Designing an antibody Fv against ribonuclease P protein component 1

The target is ribonuclease P protein component 1 from Saccharolobus solfataricus: MILDYINSRIKILWYTDPFLISREGVIVLETEKTFLIKLEEKNKFIRIFKAHGIFEITFKGKSFIIAGYKLVRKPWKRI

The starting Fv, numbered sequentially along each chain, is: VH: QVQLVQSGAEVKKPGASVKVSCKASGYDFEYYSMHWVRQAPGQGLEWMGYIDFFEGEIKYNEKFKGKATMTSDTSASTAYMELSSLRSDDTAVYYCARNHETLNDLQYWGQGTTVTVSS VL: DIVMTQSPSTLSASVGDRVTITCKASQSVYTDLAWYQQKPGKAPKLLISDADYLMSGVPSRFSGSGSGTEFTLTISSLQPDDFATYFCQQIDSSPLTFGQGTKLEIK

In silico complex, binder last:
């Protein structure tokens, strides 16, 4: 399944860097291992590693909590 | 717990080279950058450059291009900095330092390696 | 290169004083500014990240403020452990330059 989380709201529930814990923002870009987010409170763009945190993502009005390592996409998969 | 352990003090003659090592432990080496900072005796701090393992980028302060060479051995979680053509004004303490992940400020520092260049 | 200018270069103060150290950037660095404390013979210690974020384990008497070109580090009630040299560093663009330092001495 291919998911595009660009423009989704994200809340960082836990992260390896405590600077980010409880911060919220909008996902502006996504790579295999990262999100680029615009932090709401700091008005700053930061890169975060999916594998390093637990996130609440609001996508098309629906929210879910996910450990970010589960969002890491492999380079490719053959089906 | 994050640790950066640097190689021991070095005394060199002008014209020689020196290679300082910085062994990292307690974190996943590939998600961070390693910076090098020098401090001449009684002086302030000078940023020399970094090596970023996630993006593979190496960036030098222009002042140290040709003088310093930064390398690493990712399998050994070790960063290196080599200084060539040493002069007496290269006498300083050299630190390795790791960024705190989200930002490029320097959260963890090695103990410093004193390099003394004298005739 | 972005020049970081600290003032004052040396500051004499007494225990209990409120101390303010200023760092000025030659161009905007937004909030990409860090503060460090260094004691003789020791590596620097990161106190403040992103202009105003207090690092874990740093006493709450330390605070940072500012954005753009002017930044301050404040110690609300100076303690004996706070006598050290303080550096700012911009992390907006390479080279990631430090200020020249402010030595805080006991009066």
């Amino acid at each position: 399944m291919i998911l595009d989380y660009i423009n989704s709201r994200i809340k960082i529930l836990w992260y390896t860097d405590p600077f980010l814990i409880s911060r919220e923002g909008v996902i502006v870009l996504e790579t295999e291992k990262t999100f680029l987010i615009k932090l709401e409170e700091k008005n700053k763009f930061i890169r975060i590693f999916k594998a390093h945190g637990i996130f609440e993502i609001t996508f098309k009005g629906k929210s879910f909590i996910i450990a970010g390592y589960k969002l890491v996409r492999k380079p490719w998969k053959r089906i | 717990q994050v640790q950066l352990v640097q190689s021991g003090a070095e005394v060199k003659k002008p014209g020689a080279s020196v290679k300082v090592s910085c062994k990292a432990s307690g974190y996943d080496f590939e998600y961070y950058s390693m910076h090098w900072v020098r401090q001449a005796p009684g002086q302030g701090l000078e940023w020399m450059g970094y090596i970023d393992f996630f993006e593979g980028e190496i960036k030098y302060n222009e002042k140290f291009k040709g003088k310093a060479t930064m390398t690493s051995d990712t399998s050994a979680s070790t960063a290196y900095m080599e200084l060539s053509s040493l002069r007496s004004d290269d006498t300083a303490v050299y630190y390795c330092a790791r960024n705190h992940e989200t930002l490029n400020d320097l959260q963890y520092w090695g103990q410093g390696t004193t390099v003394t260049v004298s005739s | 290169d972005i020049v970081m200018t600290q003032s004052p270069s040396t500051l004499s103060a007494s225990v209990g004083d409120r101390v303010t150290i200023t760092c000025k950037a030659s161009q905007s660095v937004y909030t990409d500014l860090a503060w460090y404390q260094q004691k003789p013979g020791k590596a620097p210690k990161l106190l403040i990240s992103d202009a105003d974020y207090l690092m874990s384990g740093v006493p709450s008497r330390f605070s940072g403020s500012g954005s753009g070109t002017e930044f301050t580090l404040t110690i609300s009630s100076l303690q004996p452990d706070d006598f050290a040299t303080y550096f700012c560093q911009q992390i907006d663009s390479s080279p990631l330059t430090f200020g020249q330092g402010t030595k805080l001495e006991i009066k």

All structures and binding effects here are computed predictions, not measurements.

What follows from heavy-chain E55D, E101Q and T102V? On the target, the first old residue pairs with R47, the second hydrogen-bonds to Y15, T16 and H52, and the third bonds to D17 while touching F19, L20 and I46.

The modelled interaction gets slightly stronger, making this candidate the current lead. The aspartate keeps the salt bridge, the glutamine bonds to target T16 and H52, and the valine rests against D17, F19 and L20. Removing negative charge near target D17 may help.

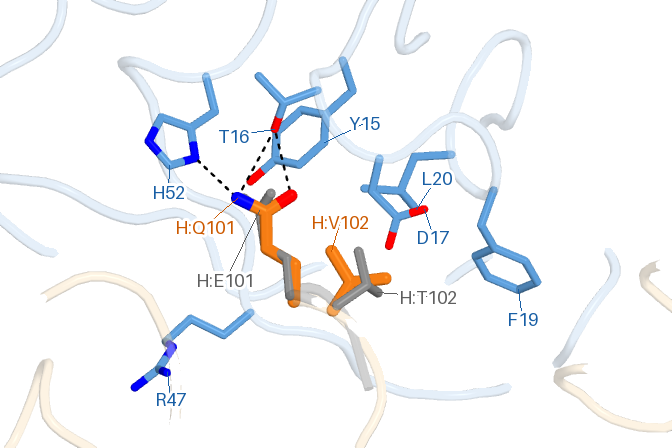
Heavy-chain T102V and E101Q, old side chains gray and new orange, with target Y15, D17, F19, L20 and H52 in blue. Each close-up shows one of several predicted models, with close polar atoms joined by dashes; only those that persist from model to model count as bonds in the text.

What about heavy-chain Y31Q, F54T and V102D? The tyrosine lies against target F49 and H52, the phenylalanine against K33, T34, R47 and F49, and the valine against D17, F19 and L20.

Predicted binding is far weaker, and no reliable arrangement emerges. Losing aromatic packing and placing an acid beside target D17 are both plausible causes.

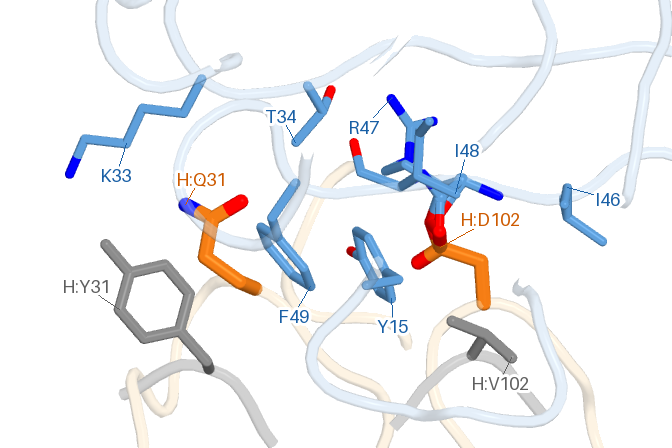
Heavy-chain V102D and Y31Q, with target Y15, I46, R47 and F49.

How do heavy-chain Y31T and Q101L fare with light-chain D32E? The old residues respectively touch target F49 and H52, hydrogen-bond to T16 and H52, and pair with K44.

The modelled interaction gets much weaker. The binder's placement is uncertain, but the missing ring and hydrogen-bonding amide may be responsible.

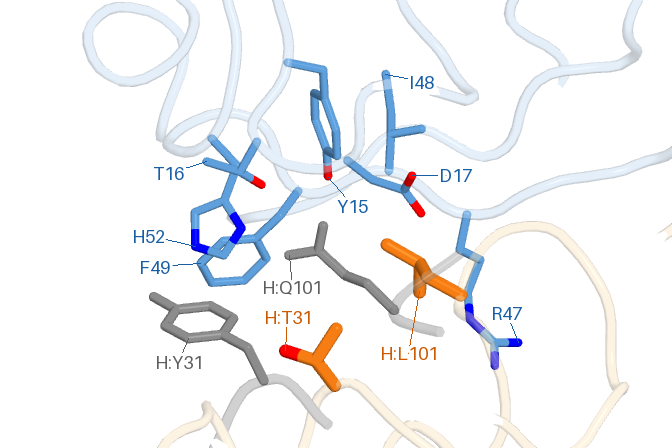
Heavy-chain Q101L and Y31T, with target Y15, T16, F49 and H52.

Heavy-chain D55 pairs with target R47, heavy-chain V102 meets target D17, F19 and L20, and light-chain D32 pairs with target K44. What do D55E, V102K and D32Y do?

This candidate is predicted to bind far more weakly, without trustworthy contacts. D55E merely restores the starting residue, so suspicion falls on putting lysine against a partly hydrophobic patch and removing the light-chain acid.

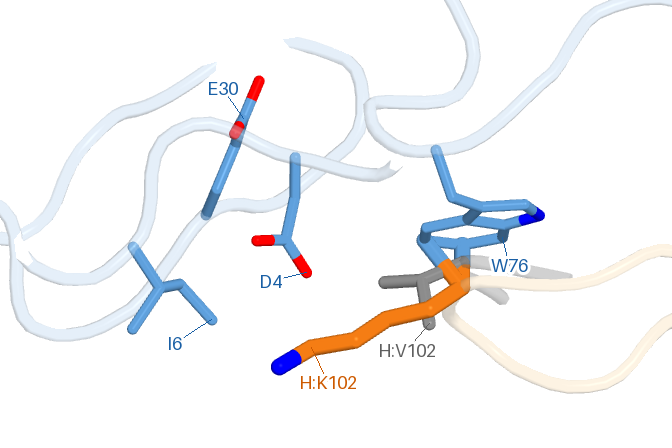
Heavy-chain V102K, with the old binder overlaid on the new pose, and target D4, I6, E30 and W76.

What happens with heavy-chain F53Y and H100R plus light-chain S94T? Only the histidine has a steady contact, a hydrogen bond to target D17.

The modelled interaction gets stronger, and all three swaps carry forward. The arginine forms a salt bridge with target D17, while heavy-chain Q101 shifts a hydrogen bond from target T16 to Y15. The charge pairing is the likeliest explanation, though it is not tested alone.

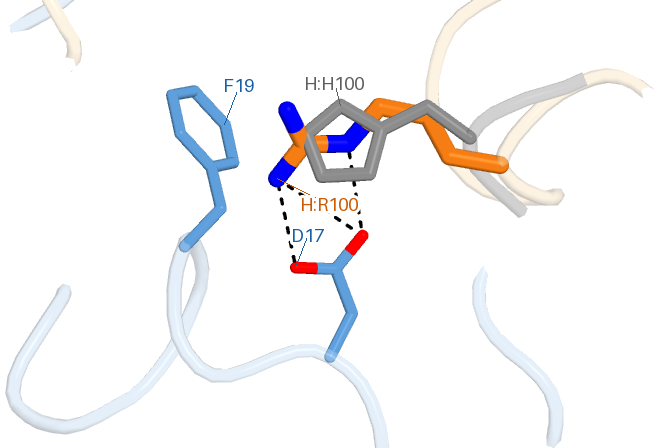
Heavy-chain H100R, with target D17 and F19.

What comes of heavy-chain Y31A and L103Y with light-chain D50P? The old tyrosine touches target F49 and H52, the leucine touches F19, and the aspartate meets F19 while pairing with K42 and K44.

Binding is predicted to be weaker than the current lead's. The alanine retains only target F49, the new tyrosine reaches F19 and K44, and the proline retains only F19. Light-chain D52 also loses target K42, so the added packing probably cannot repay the broken salt bridges.

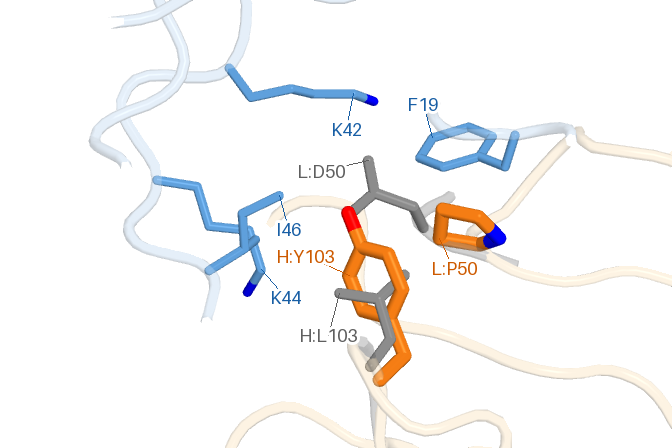
Light-chain D50P and heavy-chain L103Y, with target F19, K42, K44 and I46.

What is the effect of heavy-chain F29M, E57I and N104P with light-chain I91V, all at positions without lasting target contact?

The modelled interaction is about unchanged, and the current lead stays. The replacements do not engage the target either, which may explain the result despite small contact shifts elsewhere.

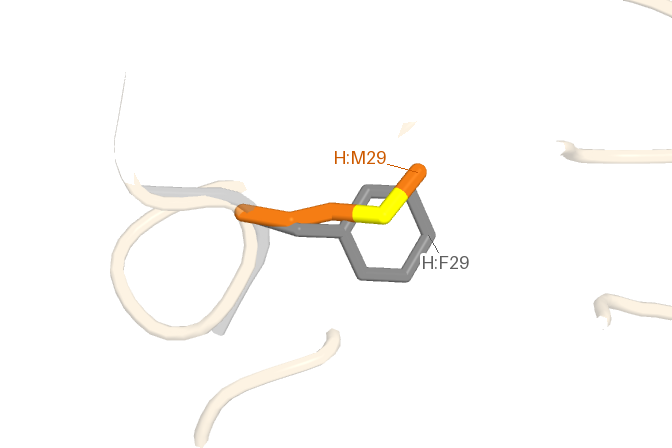
Heavy-chain F29M, with no target residue near enough to draw.

Heavy-chain Q101 now bonds to target Y15 and H52 and rests on F49. What if Q101E joins heavy-chain G56R and light-chain I91V, whose positions lack steady contacts?

The modelled interaction gets far weaker. The glutamate bonds to target Y15, T16, H52 and, through a backbone bond, D17. However, heavy-chain D52 loses target R47, and heavy-chain F54 leaves target K33 and T34. An acid near target D17 may cost more than its hydrogen bonds return.

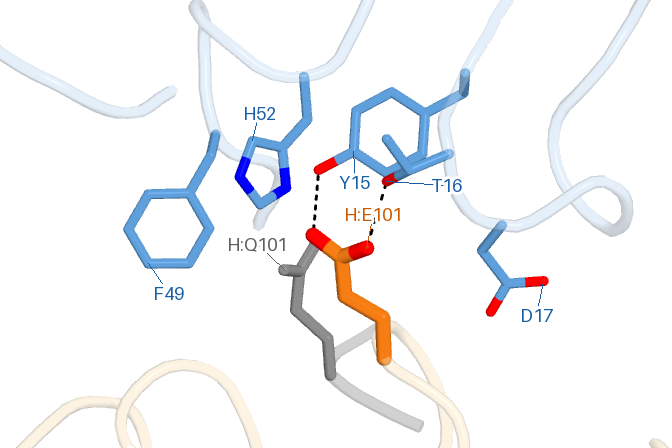
Heavy-chain Q101E, with target Y15, T16, D17, F49 and H52.

How does that same heavy-chain Q101E fare with heavy-chain V102T and N104P? The valine sits against target Y15, D17 and L20, and the asparagine has no regular partner.

This candidate is predicted to bind more weakly. The glutamate adds a bond to target T16, the threonine keeps the packing and bonds to D17, and the proline stays unengaged. Light-chain Y53 loses its bond to the target's F19 backbone. Stripping water from more polar side chains may offset their new bonds.

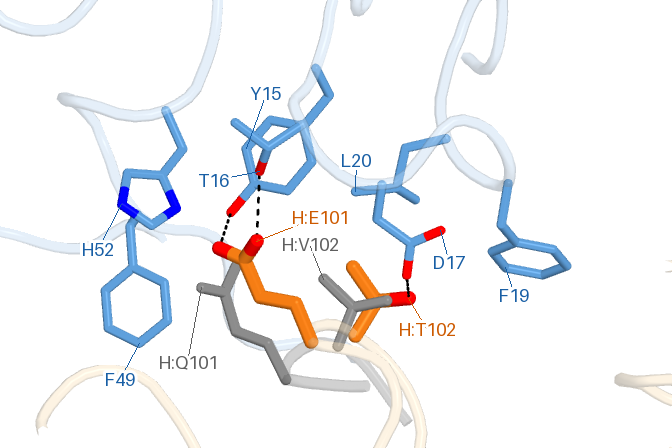
Heavy-chain V102T and Q101E, with target Y15, T16, D17, L20 and H52.

What if heavy-chain Q101E and V102T instead accompany heavy-chain L103F, replacing a leucine that touches target F19?

Predicted binding again weakens. The phenylalanine adds target I46 and the glutamate behaves as before, but the threonine, while bonding to target D17, packs only against L20. Light-chain D50 and D52 also lose contacts with target K42. The shared swaps suggest that glutamine and valine suit this site better.

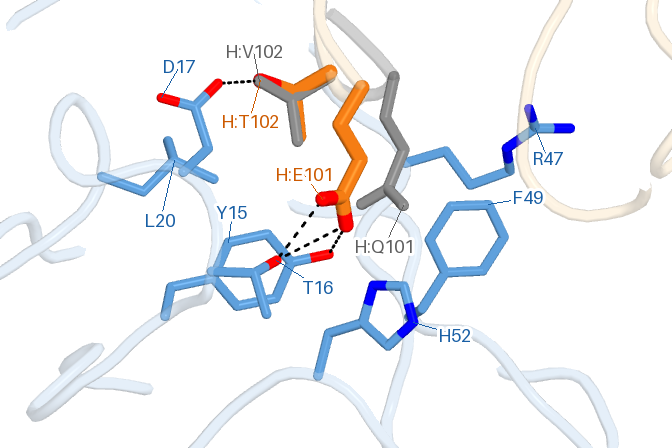
Heavy-chain Q101E and V102T, with target Y15, D17, L20, F49 and H52.

What do heavy-chain D52E, R100L and V102K bring? The aspartate pairs with target R47, the arginine pairs with D17, and the valine meets Y15, D17 and L20.

The modelled interaction gets much weaker, with no dependable docking position. Leucine cannot supply the arginine's charge, and lysine may again be too long and polar for the valine's place.

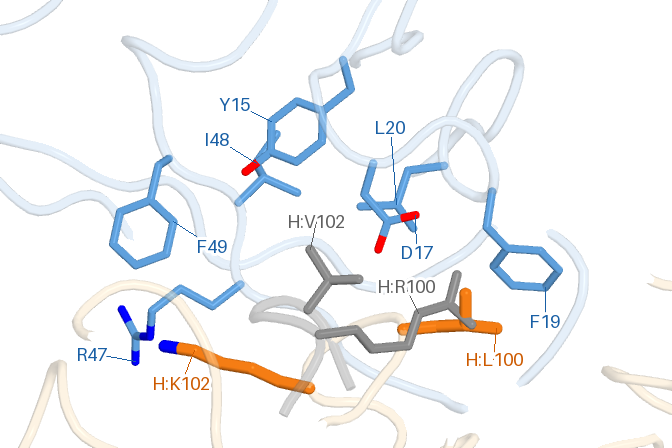
Heavy-chain V102K and R100L, with target Y15, D17, F19 and L20.

Where do heavy-chain F29M and light-chain Y30D, I91V and D92K take the design? None of the old residues consistently touches the target.

This candidate is predicted to bind more tightly and becomes the current lead. Of the new residues, only the aspartate even grazes the target, at N43. Heavy-chain L103 gains target K44, and light-chain Y53 loses its bond to the target's F19 backbone. These contacts do not explain the gain.

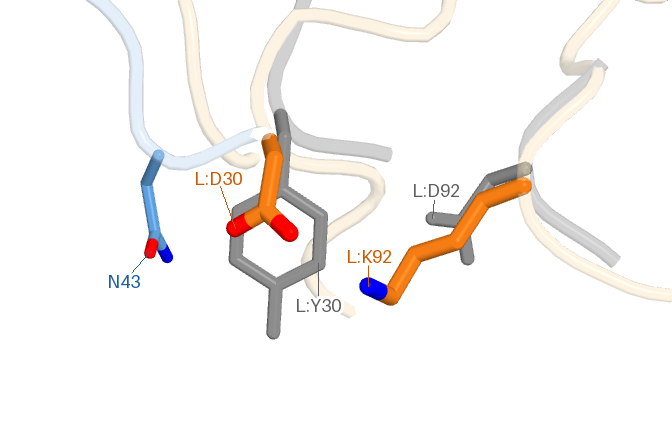
Light-chain Y30D and D92K, with target N43.

What about heavy-chain N99D, Q101E and L103F? The asparagine lacks a steady partner, the glutamine engages target Y15, F49 and H52, and the leucine touches F19 and K44.

Predicted binding stays about level, so the swaps are dropped. The glutamate adds target T16, the phenylalanine adds I46, and the aspartate remains unengaged. Heavy-chain D55 loses its salt bridge to target R47, so gains and losses may cancel.

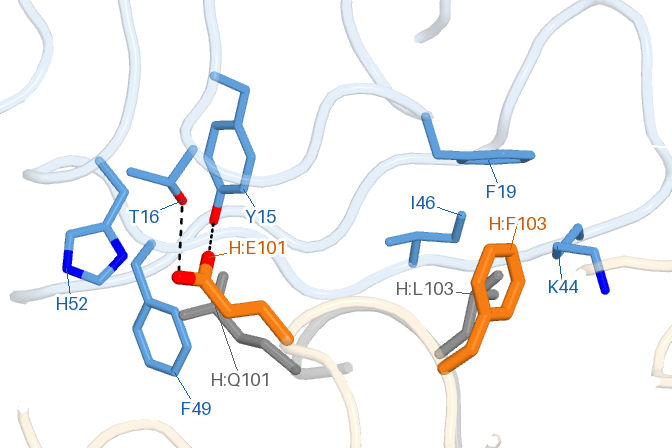
Heavy-chain Q101E and L103F, with target Y15, T16, F19, K44 and I46.

And if those same heavy-chain swaps, Q101E and L103F, come with heavy-chain Y53F, at a position without lasting contact?

The modelled interaction gets weaker. Heavy-chain E101 and F103 contact the target as in the previous candidate, and heavy-chain F53 finds no partner. This time both heavy-chain D52 and D55 lose target R47, which may contribute to the difference.

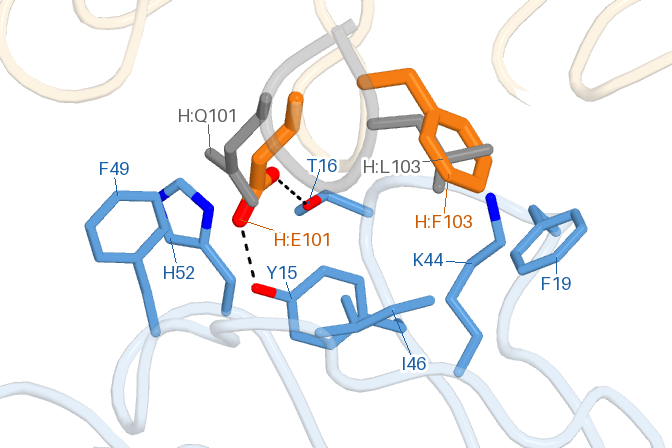
Heavy-chain Q101E and L103F, with target F19, K44, I46, F49 and H52.

What results from combining heavy-chain G56R, E57I and N99D, none at a position with steady target contact?

The modelled interaction gets stronger, and the swaps are kept. The new residues still lack regular partners, but heavy-chain F54 gains packing against target R47, and heavy-chain V102 against target I46. Heavy-chain D52 loses its salt bridge, which thus appears dispensable. The benefit may be indirect, perhaps through loop shape.

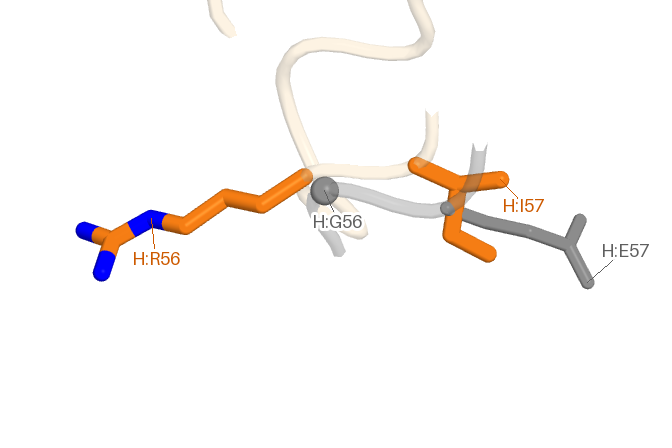
Heavy-chain G56R and E57I, with no target residue near enough to draw.

That candidate is the best overall, with a confidently modelled interface and far tighter predicted binding than the start: VH: QVQLVQSGAEVKKPGASVKVSCKASGYDMEYYSMHWVRQAPGQGLEWMGYIDYFDRIIKYNEKFKGKATMTSDTSASTAYMELSSLRSDDTAVYYCARDRQVLNDLQYWGQGTTVTVSS VL: DIVMTQSPSTLSASVGDRVTITCKASQSVDTDLAWYQQKPGKAPKLLISDADYLMSGVPSRFSGSGSGTEFTLTISSLQPDDFATYFCQQVKSTPLTFGQGTKLEIK

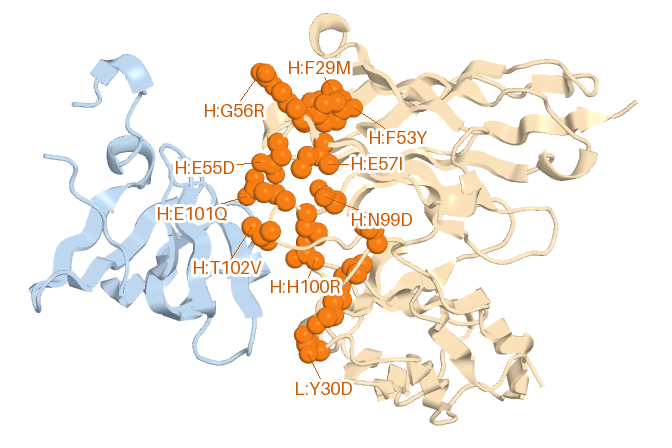
The final complex, target pale blue and binder pale orange, with side chains that differ from the start as orange spheres.

The predictions favor a heavy-chain CDR3 that offers a positive charge to target D17 (R100), a neutral hydrogen-bonding group to target Y15 and H52 (Q101), a small hydrophobic side chain to target Y15, L20 and I46 (V102), and a hydrophobic partner to target F19 (L103). The aromatic heavy-chain Y31 and F54 cover target F49, while light-chain Y53 lies against target F19. Acids meet the target's basic residues: heavy-chain E30 and D55 pair with target K33 and R47, and light-chain D32, D50 and D52 serve target K42 and K44.

The predictions disfavor charge at heavy-chain 102, loss of the rings at heavy-chain 31 and 54, removal of the light-chain acids facing the lysines, and usually glutamate at heavy-chain 101, despite its extra hydrogen bonding. Because every candidate combines several swaps, these single-position preferences remain inferences.